# Mutational analysis of a nanobody designed against a DUF6922 domain-containing protein

The target is a DUF6922 domain-containing protein from the Patescibacteria group.

Target sequence: MIPKHLHKYFWDLNPAKLDAAKYPEYVIERLLNLGDLEAVRWTWDTFGRQKITDVVKTGRQITPKTATFFTKLLNLNPKEVFCLKRAFPVKPNAIWPY

Starting nanobody sequence (numbered sequentially, not by an antibody scheme): QVQLVESGGGLVQPGGSLRLSCAASGFTLSHYMLTWVRQAPGKGPEWIADIFGKHSQFRDDSTKGRFTISRDNAKNTLYLQMTSLKPEDTALYYCTAVDIGSMLLGIVKYYRGPGTQVTVSS

Backbone model:
Amino acid sequence: MIPKHLHKYFWDLNPAKLDAAKYPEYVIERLLNLGDLEAVRWTWDTFGRQKITDVVKTGRQITPKTATFFTKLLNLNPKEVFCLKRAFPVKPNAIWPY
Amino acid sequence: QVQLVESGGGLVQPGGSLRLSCAASGFTLSHYMLTWVRQAPGKGPEWIADIFGKHSQFRDDSTKGRFTISRDNAKNTLYLQMTSLKPEDTALYYCTAVDIGSMLLGIVKYYRGPGTQVTVSS
């Protein structure tokens, strides 16, 4: 069940009835797109880094901003991230010190 | 001045144990996502384990059964306890610290140490 303090991110349905185990991709995408630190922490604890990585790579609802941030955080190849794939490669500008 | 400094690496025989330390200065680790990463010669970097939420997480079950990640807030230090070491564990091991809250607001706070070498050989 989704904690009450996170319900504000799920305005398009009744979050008290949302089963995060049944719809993990939807929950992860919403919380990574819109959530604050506590939302991201809960997502990490609930689904694990591996599942989050998979959703960042394949999620259709991940915004470009979210994909860019988590690709760098998770040390992913941008060519493997659906939202970041392009017909021609562009060397990313390094905003991050790694 | 902000730094992460790793220590505890060295040469060890297969089956041996090492405890790596990553000491932070200039900032407090308790608010950061903390990660151990390793890089073997000629290979890309490979995350091993992180601490961010209530539970630590490991990249795979092989390292989870042999490695333990922990943090000592009083010493402001991250640890990686390694046991049952194999030649395949030979790599440069380094830690990273990321302030997720600041980075969600667009403020970059990412730190990485220079690493400590672990060599597993007879």

All structures and effects on binding described here are computational predictions, not measurements.

Round 1. The starting design, which serves as the first running best, receives histidine in place of Gln57 in CDR2. The glutamine hydrogen-bonds to the backbone of target Trp44 and Arg49 and rests against target Gly48 and Arg49. Predicted affinity is lower, and the mutation is dropped. The variant cannot be placed on the target with confidence, so its contacts are unknown. Histidine can form hydrogen bonds, but its rigid ring may not present them where the flexible glutamine amide does.

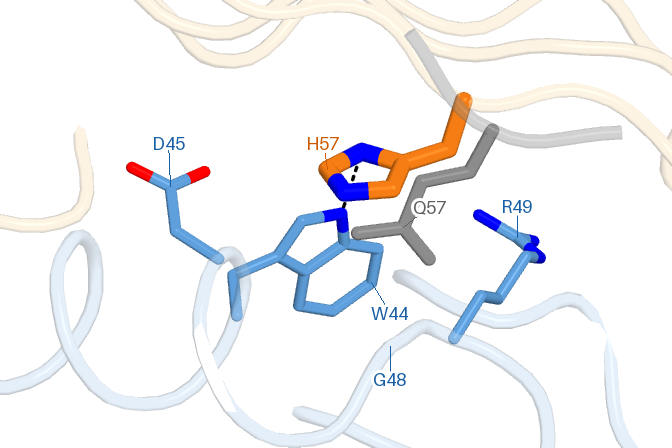
Histidine (orange) in place of binder Gln57 (gray), with target Trp44, Asp45, Gly48 and Arg49 in blue. In every panel, a dashed line is a polar contact in that particular model; the description keeps to bonds found in a majority of the models.

Round 2. The mutation is serine in place of Gln57, putting a small hydroxyl side chain where the amide reaches the backbone of target Trp44 and Arg49. The predicted effect is negative, and the starting design remains the running best. No reliable arrangement of the complex emerges. Serine is polar but much shorter than glutamine, and it probably cannot span the distance to the target's main chain.

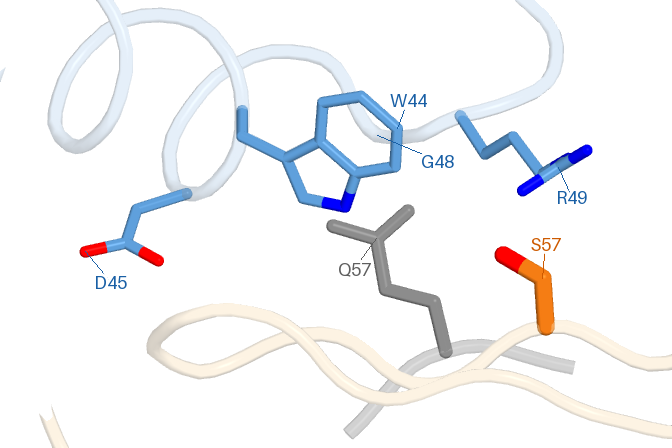
Serine in place of binder Gln57, shown with target Trp44, Asp45, Gly48 and Arg49.

Round 3. Glutamine is placed in CDR2 in place of Gly53, which only grazes target Arg41 and Asp45. The mutation is predicted to diminish binding and is not kept. The position of the variant on the target is uncertain. Glycine needs little room and permits backbone angles that other residues resist, so a side chain here may crowd the target helix or distort the loop between binder Phe52 and Lys54, both of which contact it.

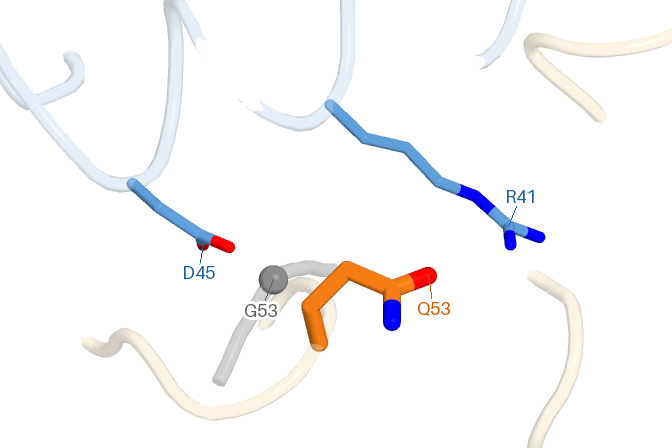
Glutamine in place of binder Gly53, shown with target Arg41 and Asp45.

Round 4. This variant has methionine in place of Phe52. The CDR2 phenylalanine lies against Leu37, Val40, Arg41 and Trp44, along one face of a target helix, and also makes a backbone hydrogen bond with Arg41. Predicted affinity is lower than that of the running best, so phenylalanine stays. No dependable contacts can be assigned to the methionine. A flexible chain presumably fits this patch less well than a flat phenyl ring, even though both are hydrophobic.

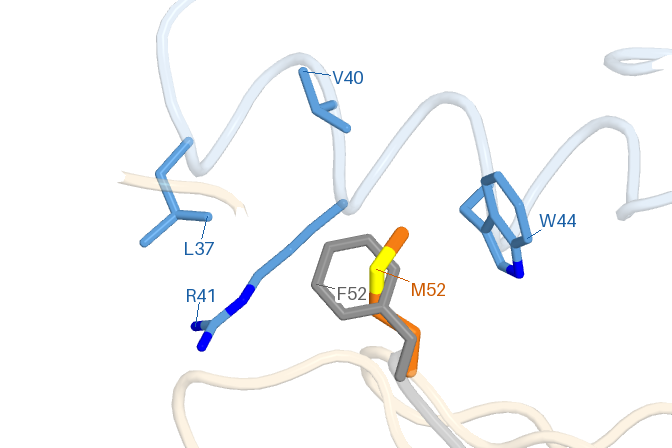
Methionine in place of binder Phe52, shown with target Leu37, Val40, Arg41 and Trp44.

Round 5. Threonine is tested in place of Gln57, the CDR2 residue that bonds to the main chain of target Trp44 and Arg49. The mutation is predicted to be harmful and is set aside. The modelled complex is again too uncertain to interpret. Since histidine, serine and threonine all fall short, polarity alone seems insufficient, and the position probably depends on the reach and geometry of the glutamine amide.

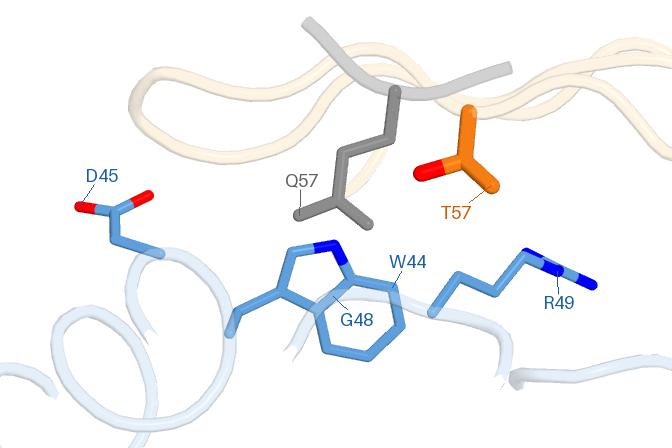
Threonine in place of binder Gln57, shown with target Trp44, Asp45, Gly48 and Arg49.

Round 6. The binder receives tyrosine in place of Asp50, a CDR2 residue that hydrogen-bonds to target Trp44 and forms a salt bridge with target Arg49. The predicted effect is negative, leaving the running best unchanged. The variant has no well-defined binding mode. A neutral tyrosine cannot preserve the salt bridge, and its large ring may also be hard to fit into the space of a short carboxylate.

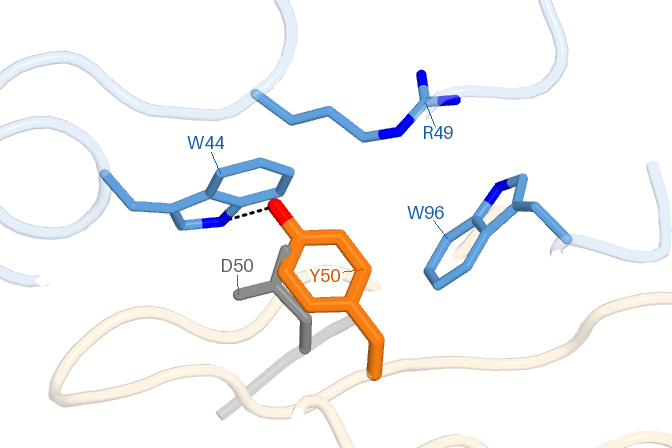
Tyrosine in place of binder Asp50, shown with target Trp44, Arg49 and Trp96.

Round 7. Glutamate in place of Gly53 adds a negative charge where the glycine lightly brushes target Arg41 and Asp45. Predicted affinity is lower, and glycine is retained. No trustworthy placement is obtained. Glutamate could in principle pair with Arg41 or be repelled by Asp45, but neutral glutamine is also unfavorable here, which points to added bulk or lost backbone freedom as the shared cause.

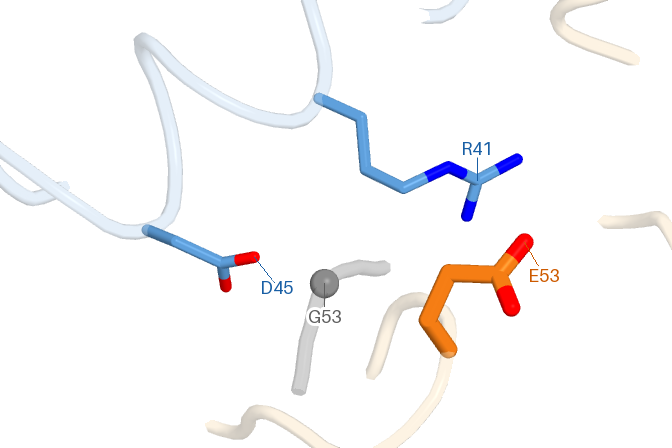
Glutamate in place of binder Gly53, with the variant overlaid on the earlier design's pose beside target Arg41 and Asp45.

Round 8. The mutation is arginine in place of Gly101, a CDR3 residue in marginal contact with target Leu37. Predicted affinity is much higher, and this variant becomes the running best. Arg101 packs against Leu37, and the interface also changes well beyond that site. In the binder framework, Val37 and Pro45 gain contact with target Trp96, and Gln39 with target Pro97. In CDR3, Ile100 leaves target Leu73 and Leu104 leaves target Asp36. Binder Met103 and Val108, which previously touched Trp96, now lie on target Phe69 and Phe70 and on target Phe69 and Lys72, respectively. The long aliphatic stem of arginine suits a leucine partner, but the benefit may owe as much to a resettled CDR3 that lets the target's Trp96 loop rest on the framework.

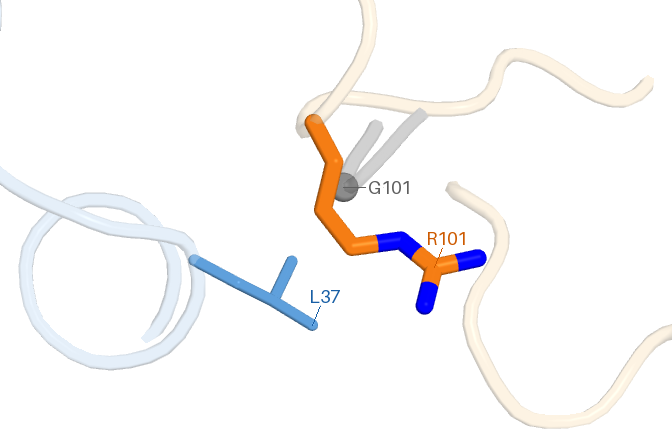
Arginine in place of binder Gly101, shown with target Leu37.

Round 9. The running best, now carrying Arg101, receives tyrosine in place of Val108, the CDR3 residue that sits against target Phe69 and Lys72. The mutation is predicted to diminish binding and is discarded. Tyr108 keeps the contact with Lys72 but not with Phe69. Binder Gln39 also parts from target Pro97, binder Met103 parts from target Phe70, and binder Gln57 loses its hydrogen bond to the target Arg49 backbone. New packing of binder Gln57, Ile100 and Leu104 against target Trp44, Leu73 and Asp36, respectively, does not appear to compensate. The larger ring probably shifts a surface that compact valine fits well.

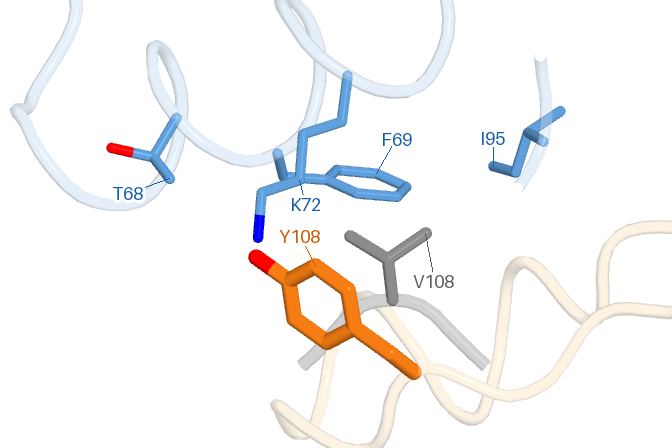
Tyrosine in place of binder Val108, shown with target Thr68, Phe69, Lys72 and Ile95.

Round 10. Proline is introduced in place of Met103, whose side chain extends from CDR3 to target Phe69 and Phe70. The predicted effect is strongly negative, and methionine is kept. The variant finds no convincing position on the target. Proline lacks the reach of methionine and restricts the backbone, so it may both give up the packing against the two aromatic rings and bend the loop.

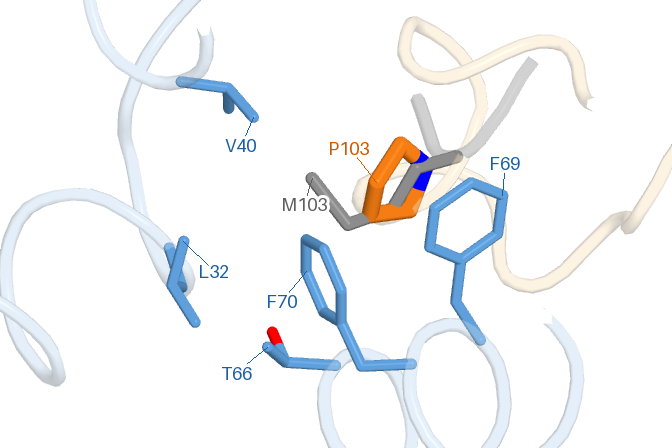
Proline in place of binder Met103, shown with target Leu32, Val40, Thr66, Phe69 and Phe70.

Round 11. Tryptophan in place of Phe52 enlarges the CDR2 ring that covers target Leu37, Val40, Arg41 and Trp44. Relative to the running best, predicted affinity is lower, and the mutation is not carried forward. Trp52 touches the same residues and retains the backbone hydrogen bond with Arg41. However, binder Lys54 and His55 lose their backbone hydrogen bonds to target Asp45. Binder Ile100 also trades target Val40 for Leu73, while binder Met103 picks up Val40. The bulkier indole may displace the rest of CDR2. Taken with the methionine result, this suggests a site suited to both the shape and the size of phenylalanine.

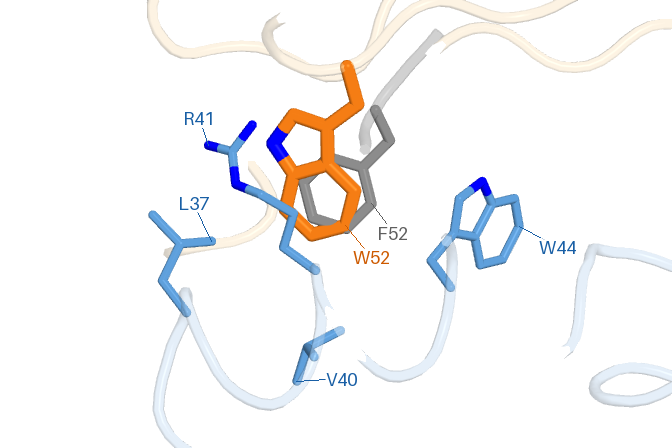
Tryptophan in place of binder Phe52, shown with target Leu37, Val40, Arg41 and Trp44.

Round 12. This variant has aspartate in place of His31, a CDR1 residue that only skims target Leu37 and Arg41. The mutation is predicted to be harmless but offers no clear gain, so the running best keeps histidine. Asp31 makes equally faint contact with the same residues and forms no salt bridge with Arg41. The position seems too peripheral for this change in charge to matter.

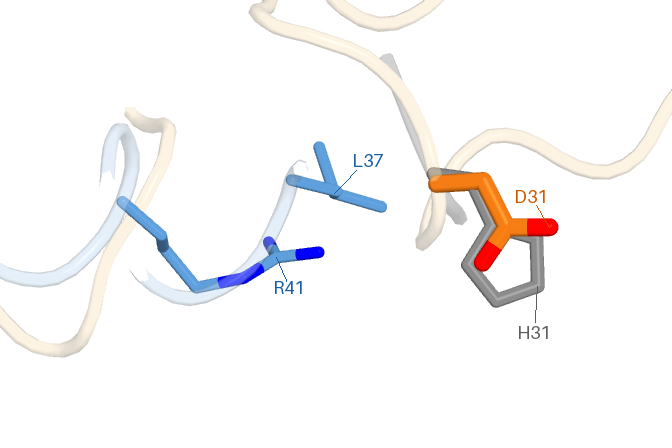
Aspartate in place of binder His31, shown with target Leu37 and Arg41.

Round 13. Phenylalanine is tested in place of Met103, bringing an aromatic ring to the CDR3 position that contacts target Phe69 and Phe70. Predicted affinity is much lower, and the running best stands. The complex is not modelled well enough to reveal new contacts. Aromatic rings often pack well together, but a wide, rigid side chain may not fit where methionine can bend into place. Both this result and that for proline are consistent with a need for a long, flexible hydrophobic residue.

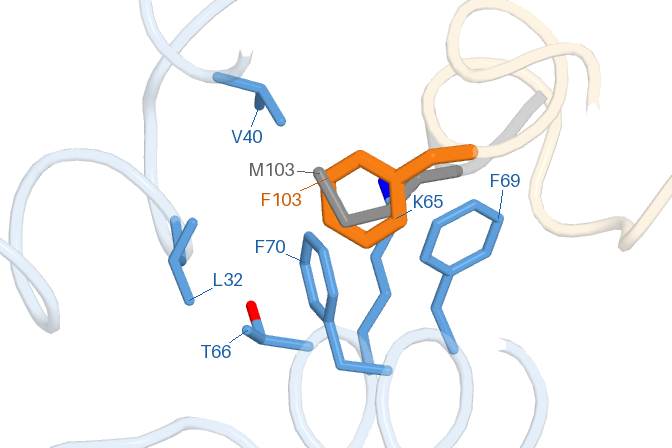
Phenylalanine in place of binder Met103, shown with target Leu32, Val40, Lys65, Thr66, Phe69 and Phe70.

Round 14. The mutation is valine in place of Arg101, the CDR3 residue that leans on target Leu37. It is predicted to be very harmful, and arginine is retained. Val101 still packs against Leu37, and binder Gln57 gains contact with target Trp44. The framework, however, loses part of its hold: Gln39 separates from target Pro97, Pro45 separates from target Trp96, and Arg112 no longer hydrogen-bonds to the backbone of target Ala94. Touching Leu37 is therefore unlikely to be the whole advantage of arginine. Its length or charge may favor an orientation that engages the framework more fully than glycine or valine allows.

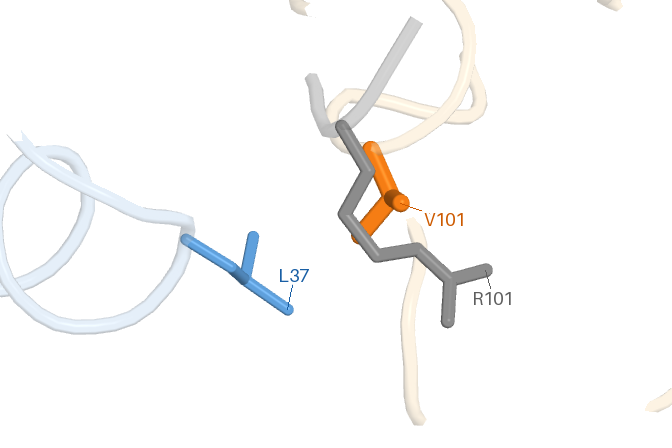
Valine in place of binder Arg101, shown with target Leu37.

Round 15. Aspartate is introduced in place of Leu104, a CDR3 residue that in the running best makes only glancing contact with target Gly35. The mutation is predicted to boost binding, and the variant carrying both Arg101 and Asp104 becomes the running best. Asp104 just reaches target Lys65, with no salt bridge, so the contacts do not explain the gain. Loose attraction to the lysine and removal of an underused hydrophobic side chain are both possible contributions.

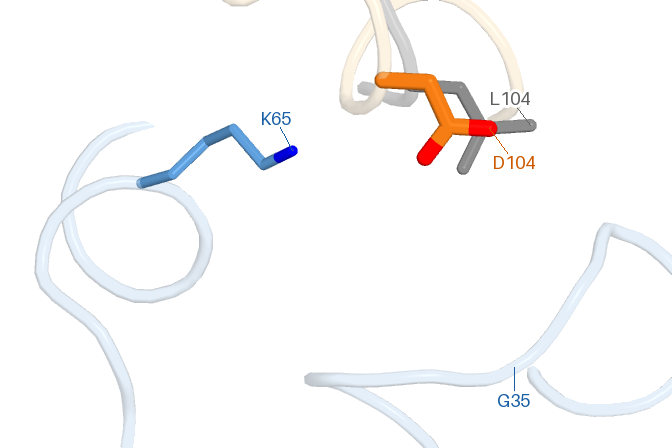
Aspartate in place of binder Leu104, shown with target Gly35 and Lys65.

Round 16. Glutamate in place of Gly53 is now tested alongside Arg101 and Asp104. The CDR2 glycine still sits at the edge of contact with target Arg41 and Asp45. The predicted effect is strongly negative, and the mutation is rejected. As before, the variant cannot be reliably positioned. The changes in CDR3 do not seem to relieve the need for a small, flexible residue at this point in CDR2.

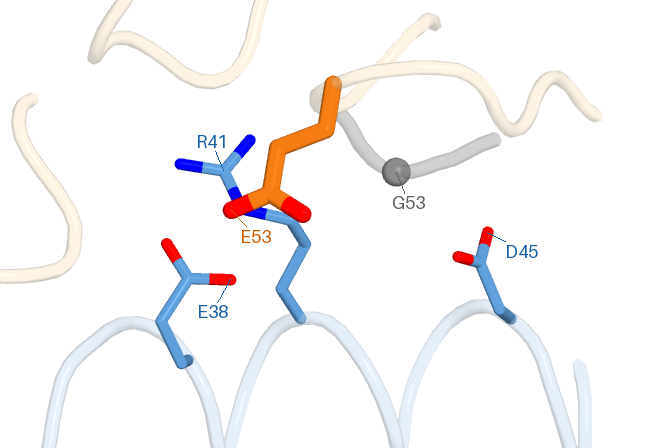
Glutamate in place of binder Gly53, with the variant overlaid on the earlier design's pose beside target Glu38, Arg41 and Asp45.

The best design overall is that of round 15, with arginine in place of Gly101 and aspartate in place of Leu104. Its predicted affinity is much higher than that of the starting design, and its interface is modelled with moderate confidence.

Final nanobody sequence: QVQLVESGGGLVQPGGSLRLSCAASGFTLSHYMLTWVRQAPGKGPEWIADIFGKHSQFRDDSTKGRFTISRDNAKNTLYLQMTSLKPEDTALYYCTAVDIRSMDLGIVKYYRGPGTQVTVSS

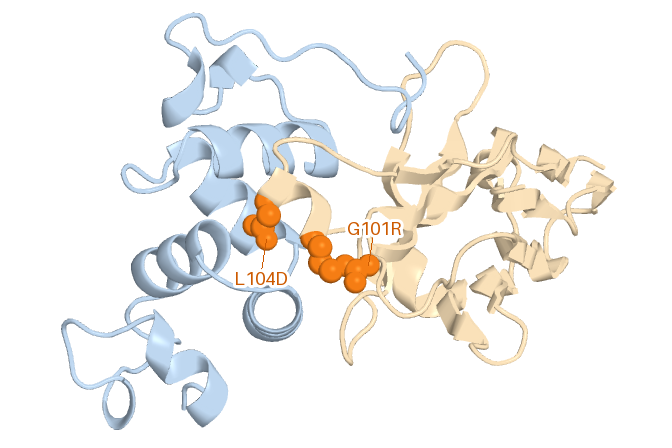
The whole final complex, with the target in pale blue, the binder in pale orange and the side chains that differ from the start as orange spheres.

The predictions favor a binder that engages three parts of this target. Along target Leu37 to Arg49, CDR2 does best with a phenyl ring at position 52, a carboxylate at 50 to meet target Trp44 and Arg49, and a glutamine at 57 that reaches the target backbone. Glycine is preferred at 53, next to the residues whose backbone bonds to target Asp45. On the target surface around Phe69, Phe70 and Lys72, the favored CDR3 side chains are a flexible methionine at 103 and a compact valine at 108. The target loop from Ala94 to Pro97 rests on binder Val37, Gln39, Pro45, Trp47, Tyr94, Tyr110 and Arg112, positions that are not themselves varied here.

The largest predicted gain comes from arginine at binder position 101, which covers target Leu37 and is accompanied by fuller framework contact with that loop. Aspartate is favored over leucine at 104, while position 31 accepts histidine or aspartate alike. The predictions argue against bulkier aromatic residues at 50, 52, 103 and 108, methionine at 52, glutamine or glutamate at 53, short or ring-shaped polar residues at 57, glycine or valine at 101, and proline at 103.